# Reviewing a two-helix minibinder for a DUF2190 domain-containing protein

The target is a DUF2190 domain-containing protein from Alphaproteobacteria.

Target sequence: MPAIQSTYAAQHARWVEGLVLTTEPNVIVTRIAEDAEGVGFGKVCVQGDADNTITDSEPSKKFEGIAVLDATQPNGTYERYASVAVLKKGVVAVQASVAVAKGDAVYFVPATGVLTNVSTNNTLIPNAQWDTSTSGAGLAALRLA

Starting binder sequence: GRRLTEKERQEDRLVEQYMRDLAAFYRRRAAAGELTPRDAEAYRRKMAAAQQLLEQRRRAEQQ

Predicted complex (target, then binder):
Amino acid sequence: MPAIQSTYAAQHARWVEGLVLTTEPNVIVTRIAEDAEGVGFGKVCVQGDADNTITDSEPSKKFEGIAVLDATQPNGTYERYASVAVLKKGVVAVQASVAVAKGDAVYFVPATGVLTNVSTNNTLIPNAQWDTSTSGAGLAALRLA
Amino acid sequence: GRRLTEKERQEDRLVEQYMRDLAAFYRRRAAAGELTPRDAEAYRRKMAAAQQLLEQRRRAEQQ
């Protein structure tokens, strides 16, 4: 049996939440974090109270994108009123809450932004899919088309 | 009632962790005198939504 080199595992070891995983062109927009707790890298952003703001867990609000890692933020999050890079199209490392399979539809728990492939009581992210598989909860690639 | 799947239970554990983290953040902010009425309302709304989700799953399981 030949030696198995897992390029996947090596790439995963370097992934952190919010890391953009492709060099292909992506769509990133700027929004303002409105929540006192800010918004974490790799977290769901939904429409905030104003056209240019986002929040992380409003059940009735439209999905805006995923917050992109910004290494210049000293505490590992975008603080309140910071300009957030929000990925609308591209591939980004995120925390899957459950085992996912490449090609699965992407949902989030509307109250919290927890990312999953379970449809029950969760909000579908249109035109998105899991781009890697996991054996349980863990970092995975989320493709936004 | 239907039984919760293992995936649903895993999701709920992360929902509960979100709630604990949010509560800890807002407790510290209140202790520092930095919690505005708008922030308190946002906190209550987020916690209520998360709690309602967990409650809905408990009711479904019990039936």
């Amino acid at each position: 049996m030949p030696a198995i080199q897992s390029t996947y595992a090596a790439q995963h070891a370097r992934w952190v939440e919010g890391l953009v995983l492709t060099t292909e062109p992506n769509v990133i927009v700027t929004r303002i974090a409105e929540d006192a707790e800010g918004v974490g890298f790799g977290k769901v952003c939904v429409q905030g109270d104003a056209d240019n703001t986002i929040t992380d867990s409003e059940p009735s609000k439209k999905f805006e994108g995923i917050a992109v890692l910004d290494a210049t933020q000293p505490n590992g999050t975008y603080e309140r009123y910071a300009s957030v890079a929000v990925l609308k199209k591209g591939v980004v490392a995120v925390q899957a809450s459950v085992a996912v399979a490449k090609g699965d539809a992407v949902y989030f728990v509307p109250a919290t932004g927890v990312l999953t492939n379970v449809s029950t009581n969760n909000t579908l992210i249109p035109n998105a899919q899991w781009d890697t598989s996991t054996s349980g909860a863990g970092l995975a690639a989320l493709r936004l088309a | 009632g239907r039984r919760l799947t293992e995936k649903e239970r895993q999701e709920d554990r992360l929902v509960e962790q979100y709630m604990r983290d949010l509560a800890a953040f807002y407790r510290r902010r209140a202790a520092a005198g930095e919690l505005t009425p708008r922030d308190a309302e946002a906190y209550r709304r987020k916690m209520a939504a998360a709690q309602q989700l967990l409650e809905q799953r408990r009711r479904a399981e019990q039936q």

Every structure and every binding effect described here is computed; none has been measured.

## Lys7His

This step swaps Lys7, near the start of the binder's first helix, for histidine. With Lys7His, the binder may well bind the target far less avidly than the current lead, which at this point is the starting design. The original lysine packs against the target's Val98 and Val118, and its side chain hydrogen-bonds to Asn117 and to the backbone of Ala99. With histidine, the model finds no placement it trusts. A likely reason is that the shorter, ring-shaped side chain cannot replace lysine's long, charged one. The lead stays unchanged.

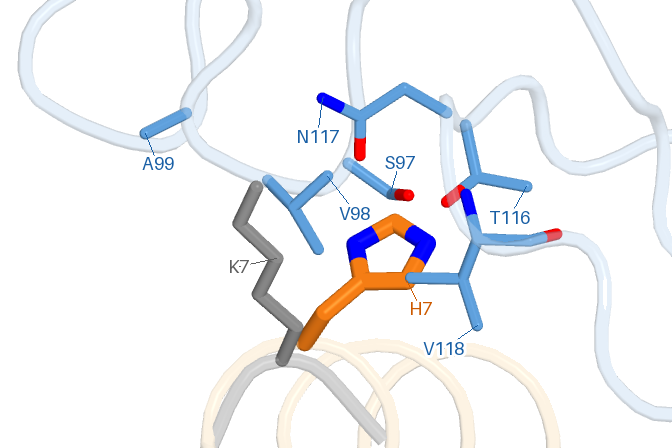
Close-up of Lys7His laid onto the earlier design's pose, with the old side chain gray, the new one orange, and the target's Ser97, Val98, Ala99, Thr116, Asn117 and Val118 blue. Dashes in these pictures mark polar contacts in a single prediction; the text goes by what most predictions agree on, which may be fewer bonds.

## Glu11Thr

One turn further along the first helix, Glu11 becomes threonine. Per the model, Glu11Thr probably lowers affinity for the target by a wide margin. In the current lead, the binder's Glu11 hydrogen-bonds to the target's Thr116 and Asn122 while packing on Thr116 and Val118. The threonine variant has no reliable predicted pose, so none of those contacts can be counted on. Threonine is still polar but much shorter and uncharged, which probably leaves it unable to do the same job. The substitution is dropped.

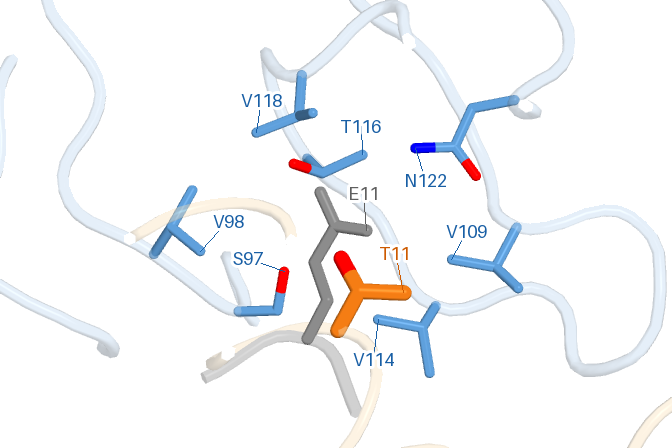
Close-up of Glu11Thr laid onto the earlier design's pose, with the target's Ser97, Val98, Val109, Val114, Thr116, Val118 and Asn122.

## Glu11Asn

The same binder position now takes asparagine, again starting from the original glutamate. The Glu11Asn variant is predicted to be a weaker binder than the current lead, a plain loss rather than a drastic one. The glutamate's hydrogen bonds to the target's Thr116 and Asn122 are again at stake, along with its packing on Thr116 and Val118, and again the model is unsure how the variant docks. Asparagine can hydrogen-bond, but it is shorter and carries no charge, so polarity alone is probably not enough here. Glu11 stays.

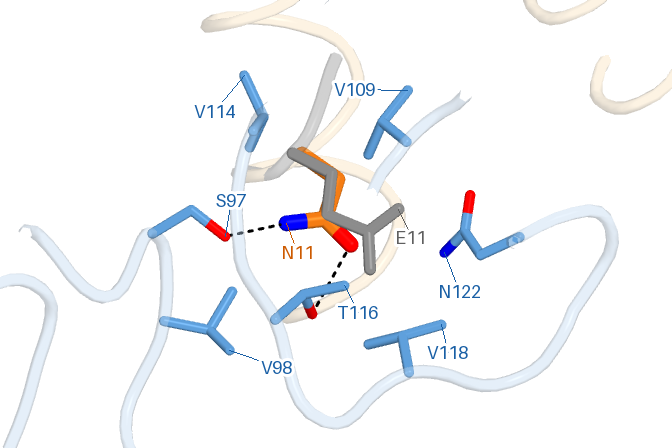
Close-up of Glu11Asn, with the target's Ser97, Val98, Val109, Val114, Thr116, Val118 and Asn122.

## Tyr26Pro

This substitution puts proline in place of Tyr26, towards the far end of the binder's first helix. With Tyr26Pro, the binder may well bind the target much less avidly. The tyrosine packs on the target's Ala36 and Glu37 and also hydrogen-bonds to Glu37. With proline, no dependable complex is predicted. Two losses probably combine: the aromatic, hydrogen-bonding side chain disappears, and proline tends to disrupt a helix. This step alone cannot separate them. The current lead is still the starting design.

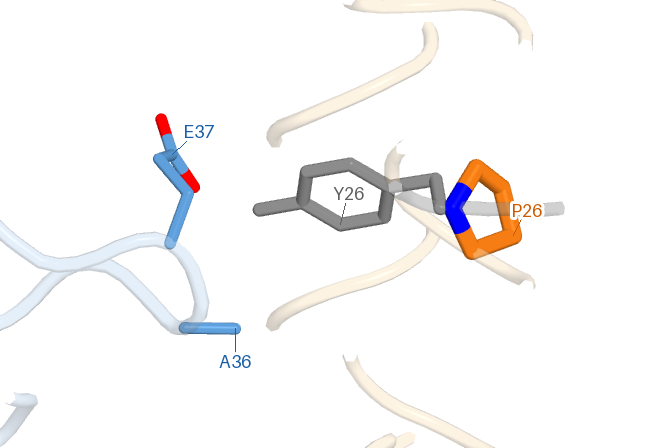
Close-up of Tyr26Pro laid onto the earlier design's pose, with the target's Ala36 and Glu37.

## Asp39Gln

Here the change moves to the binder's second helix, where Asp39 becomes glutamine. Per the model, Asp39Gln probably lowers affinity for the target, and by a large amount. Asp39 forms a salt bridge with the target's Arg80. Glutamine is polar but neutral, so it cannot form that ionic pair, and the model gives no trustworthy pose for the variant. Losing the only negative charge seen pairing with Arg80 is the probable cause. The aspartate is kept.

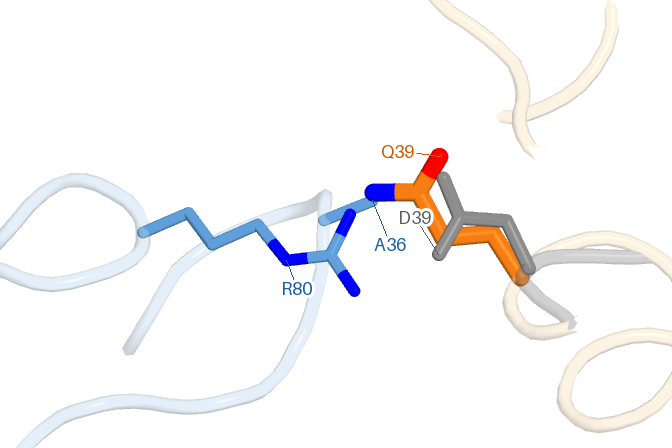
Close-up of Asp39Gln laid onto the earlier design's pose, with the target's Ala36 and Arg80.

## Ala50Leu

Ala50, in the binder's second helix, is replaced by leucine. The Ala50Leu variant is, by prediction, a weaker binder than the current lead. The small alanine only grazes the target's Ala111 and Thr112, whereas leucine packs against both. Elsewhere, however, the binder's Leu14 gives up its packing on the target's Val114, and the binder's Tyr18 loses its hydrogen bond to Ser57. The local gain may be outweighed by those losses, though the contacts do not settle the matter. Alanine remains in the lead.

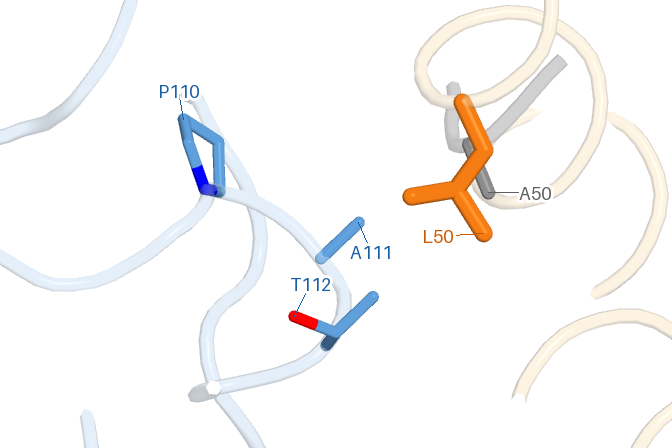
Close-up of Ala50Leu, with the target's Pro110, Ala111 and Thr112.

## Leu22Val

This step trims Leu22, on the binder's first helix, to valine. With Leu22Val, the binder may well bind the target far less avidly. The leucine packs on the target's Glu37, and the valine variant yields no pose the model stands behind. Both side chains are greasy, so the difference is mainly one of size and shape, and valine may simply be too short. One modest contact hardly accounts for so large a predicted loss, and the rest goes unexplained. Leucine stays.

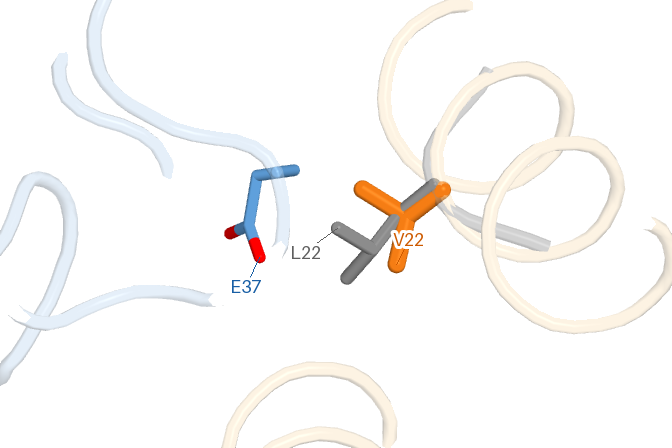
Close-up of Leu22Val laid onto the earlier design's pose, with the target's Glu37.

## Ala60Glu

Near the end of the binder's second helix, Ala60 gives way to glutamate. Per the model, Ala60Glu probably boosts affinity for the target, a plain gain. The alanine has no lasting contact with the target, and the glutamate manages only a light brush against the target's Asn121. That is too little to explain the improvement, so the cause is best left open. The substitution is carried forward, and the current lead is now the starting design with Ala60Glu.

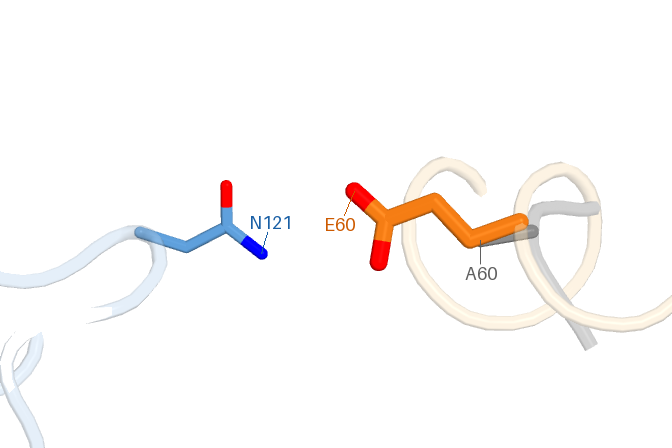
Close-up of Ala60Glu, with the target's Asn121.

## Leu14Lys

Leu14, in the middle of the binder's first helix, is exchanged for lysine. The Leu14Lys variant is predicted to be a far weaker binder than the current lead. Leucine packs against the target's Ser97 and Val114. Lysine puts a positive charge where a greasy side chain sat, and the model cannot place the variant with confidence. Burying a charge beside a residue like Val114 is probably costly. The lead keeps its leucine.

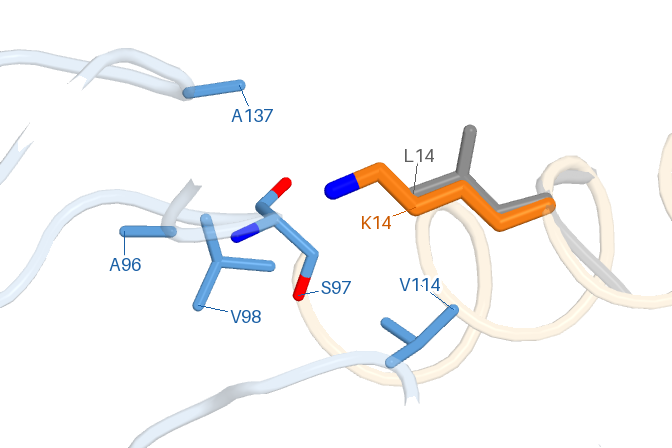
Close-up of Leu14Lys laid onto the earlier design's pose, with the target's Ala96, Ser97, Val98, Val114 and Ala137.

## Tyr26Val

Tyr26 is tested again, this time as valine. With Tyr26Val, the binder may well bind the target much less avidly. In the current lead, the binder's tyrosine packs on the target's Glu37 and hydrogen-bonds to it. Valine is smaller, has no aromatic ring and cannot form a side-chain hydrogen bond, and no credible pose emerges. Unlike proline, valine can sit within a helix, so the earlier loss at this position probably owes something to the missing tyrosine itself. The lead does not change.

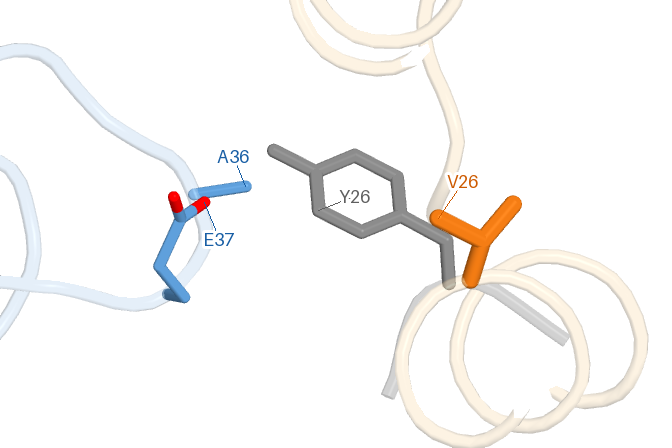
Close-up of Tyr26Val laid onto the earlier design's pose, with the target's Ala36 and Glu37.

## Lys7Gln

Lys7 returns, now replaced by glutamine. Per the model, Lys7Gln probably lowers affinity for the target sharply. The lysine still packs on the target's Val98 and Val118 and hydrogen-bonds to Asn117 and the backbone of Ala99. Glutamine can hydrogen-bond too, but it is shorter and neutral, and the predicted complex is not reliable. Taken with the histidine result, this suggests that the site needs lysine's length, its charge or both. Lys7 is retained.

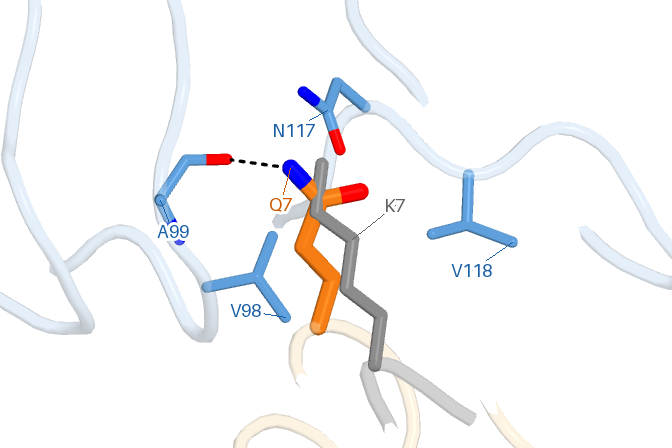
Close-up of Lys7Gln, with the target's Val98, Ala99, Asn117 and Val118.

## Glu11Phe

Glu11 now becomes phenylalanine, a large aromatic residue. The Glu11Phe variant is, per the predictions, a much weaker binder than the current lead. In this lead, the binder's Glu11 packs on the target's Val109, Thr116 and Val118 and hydrogen-bonds to Thr116 and Asn122. Phenylalanine offers bulk but no side-chain hydrogen bond, and the model arrives at no firm pose. Greasy surface probably cannot stand in for the glutamate's polar end. The substitution is not kept.

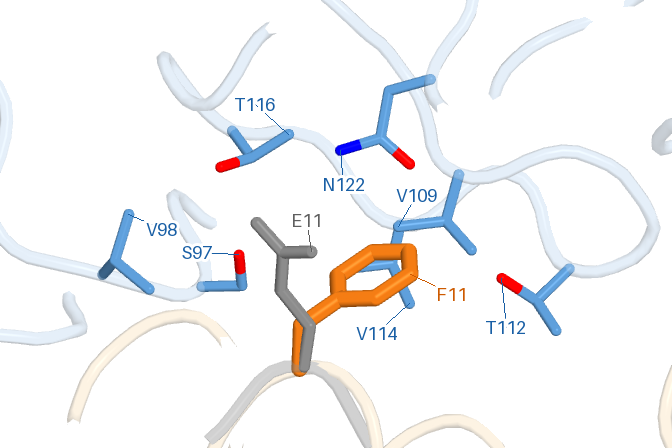
Close-up of Glu11Phe laid onto the earlier design's pose, with the target's Ser97, Val98, Val109, Thr112, Val114, Thr116 and Asn122.

## Ala50Arg

At position 50 of the binder, alanine is now replaced by arginine. With Ala50Arg, the binder may well bind the target more avidly, by a clear step. Alanine only skims the target's Ala111; the arginine side chain hydrogen-bonds to the backbone of Ala111 and packs on Ala111 and Thr112. Leucine reached the same two residues but could not hydrogen-bond, which may be what separates the two. Neighbouring contacts also shift: the binder's Val15 and Tyr18 now pack on the target's Val114, while Tyr18 leaves Thr112. Ala50Arg joins Ala60Glu in the current lead.

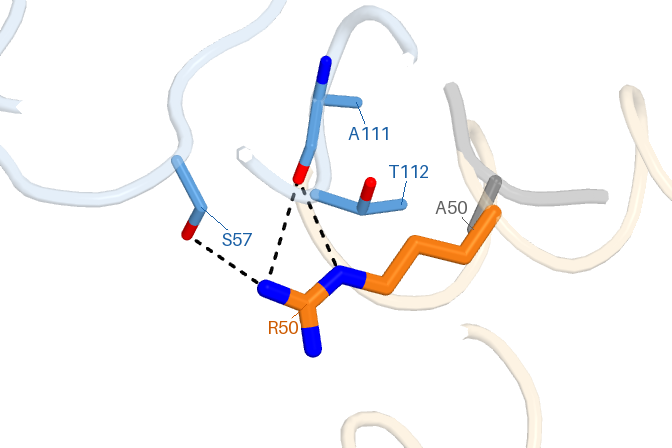
Close-up of Ala50Arg, with the target's Ser57, Ala111 and Thr112.

## Glu11Asp

This substitution shortens Glu11 to aspartate and keeps its negative charge. Per the model, Glu11Asp probably lowers affinity for the target by a wide margin. The glutamate hydrogen-bonds to the target's Thr116 and Asn122 and packs on Thr116 and Val118, and the aspartate variant has no pose worth trusting. Since the charge is the same, the shorter reach is the likely culprit. Position 11 remains glutamate.

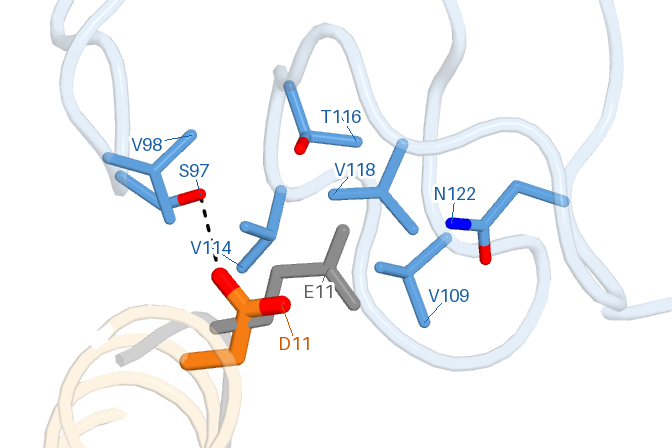
Close-up of Glu11Asp, with the target's Ser97, Val98, Val109, Val114, Thr116, Val118 and Asn122.

## Ala42Lys

Ala42, in the first half of the binder's second helix, becomes lysine. The Ala42Lys variant is predicted to be a stronger binder than the current lead. Alanine makes only slight contact with the target's Glu58. Lysine forms salt bridges with the target's Glu34, Asp35 and Glu58 and packs on Glu58 as well. A positive charge facing three acidic residues is a plausible source of the gain. The binder's Tyr18 also shifts, now hydrogen-bonding to the target's Asp56 and packing on Thr112. The lead now carries Ala60Glu, Ala50Arg and Ala42Lys.

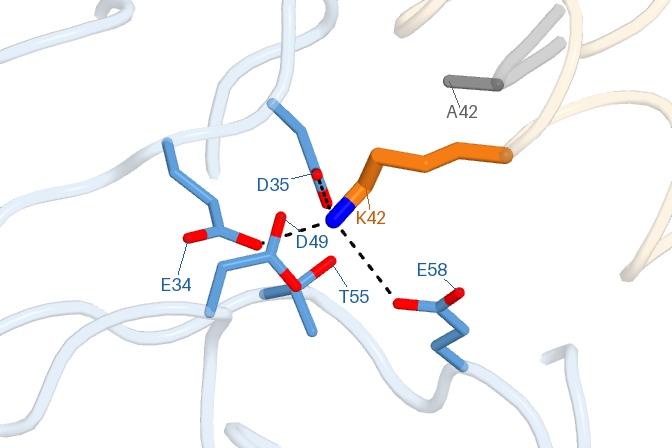
Close-up of Ala42Lys, with the target's Glu34, Asp35, Asp49, Thr55 and Glu58.

## Tyr18Leu

Tyr18, on the binder's first helix, is changed to leucine. With Tyr18Leu, the binder may well bind the target less avidly. The tyrosine hydrogen-bonds to the target's Asp56 and packs on Thr112; leucine cannot make that hydrogen bond and sits only loosely by Thr112 and Val114. Nearby, the binder's Glu11 and Val15 gain some packing, while Leu14 loses its contact with the target's Gln95. The missing polar contact probably matters most. Tyrosine stays in the lead.

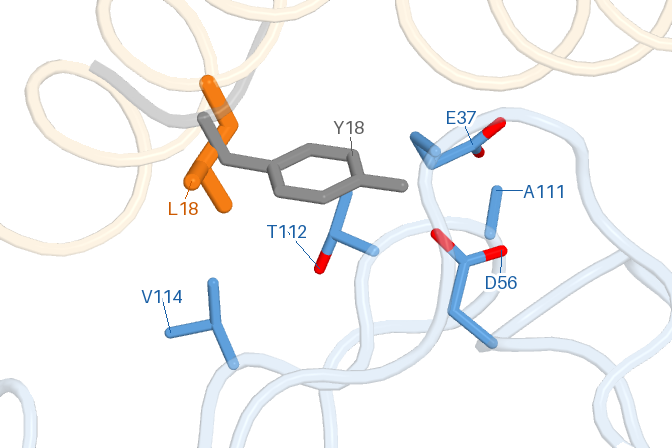
Close-up of Tyr18Leu, with the target's Glu37, Asp56, Ala111, Thr112 and Val114.

## Lys46Gln

Lys46, in the binder's second helix, is replaced by glutamine. Per the model, Lys46Gln probably lowers affinity for the target substantially. The lysine forms salt bridges with the target's Glu37 and Asp56 and packs on Ala111. Neutral glutamine lingers near those residues and Ser57 without a firm hold on any. The binder's Lys42 picks up a hydrogen bond to the target's Thr55, which evidently does not compensate in the prediction. Loss of charge is the probable reason, and Lys46 is kept.

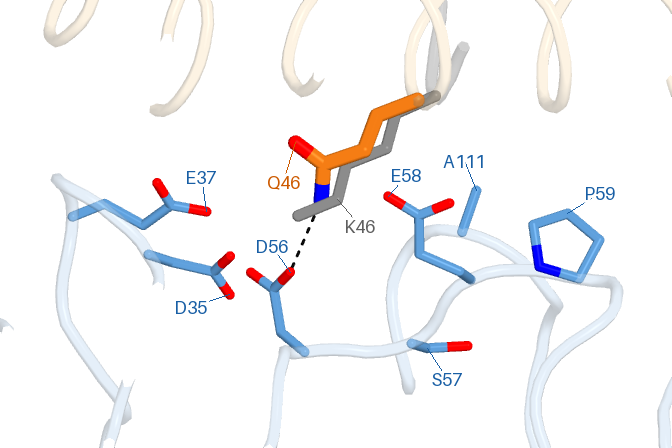
Close-up of Lys46Gln, with the target's Asp35, Glu37, Asp56, Ser57, Glu58, Pro59 and Ala111.

## Leu14Met

Leu14 is revisited, this time as methionine. The Leu14Met variant is, by prediction, a weaker binder than the current lead. Methionine packs on the same target residues as leucine does: Gln95, Ser97 and Val114. The visible differences lie elsewhere, where the binder's Tyr18 trades its hydrogen bond to the target's Asp56 for one to Lys43 and leaves Thr112. That shift may contribute, but the local contacts do not explain the loss. Leucine is retained.

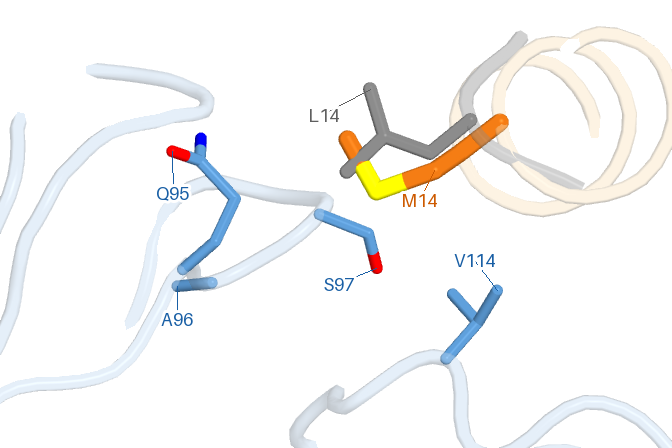
Close-up of Leu14Met, with the target's Gln95, Ala96, Ser97 and Val114.

## The overall best design

The best design overall is the starting binder with Ala42Lys, Ala50Arg and Ala60Glu. It is predicted to bind far better than the start.

Final binder sequence: GRRLTEKERQEDRLVEQYMRDLAAFYRRRAAAGELTPRDAEKYRRKMAARQQLLEQRRREEQQ

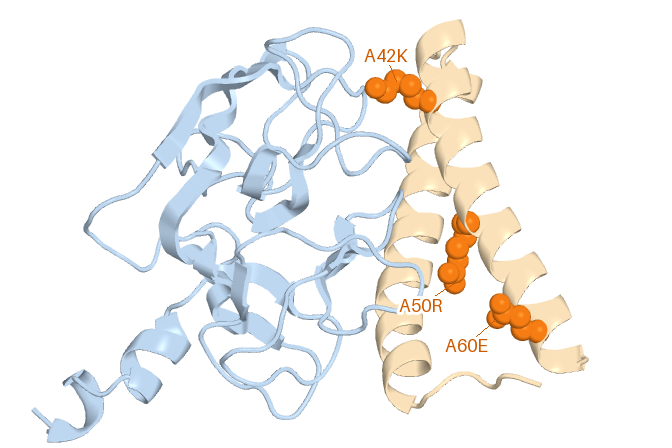
The whole final complex, with the target pale blue, the binder pale orange, and the side chains that differ from the start shown as orange spheres.

## What this target wants from a binder

The predictions favor a binder whose charges answer the target's. The acidic stretch formed by the target's Glu34, Asp35, Glu37, Asp56 and Glu58 calls for long, basic side chains: Lys42 improves on alanine, and Lys46 does not tolerate neutral glutamine. The target's Arg80 wants the opposite, an acid such as the binder's Asp39.

The first helix carries the most demanding positions. Lys7 should stay lysine, since neither histidine nor glutamine replaces it. Glu11 should stay glutamate: threonine, asparagine and aspartate are all shorter, phenylalanine lacks the polar end, and all four lose. Position 14 needs a greasy side chain, and leucine in particular; lysine does far worse than methionine, though both lose. Leu22 should not be trimmed to valine.

The tyrosines do mixed work, pairing an aromatic ring with a hydrogen bond. Tyr18 serves the target's Asp56 and Thr112, and Tyr26 serves Glu37. Greasy replacements fail at both, as does proline at position 26.

At position 50, filling space is not enough: leucine loses where arginine, which also hydrogen-bonds to Ala111's backbone, gains. Glutamate at position 60 helps for reasons the contacts do not reveal, so it is a weak basis for a general rule.

What to avoid, then, is neutralizing a paired charge, shortening a side chain that has to reach, or placing a charge against the target's Val114.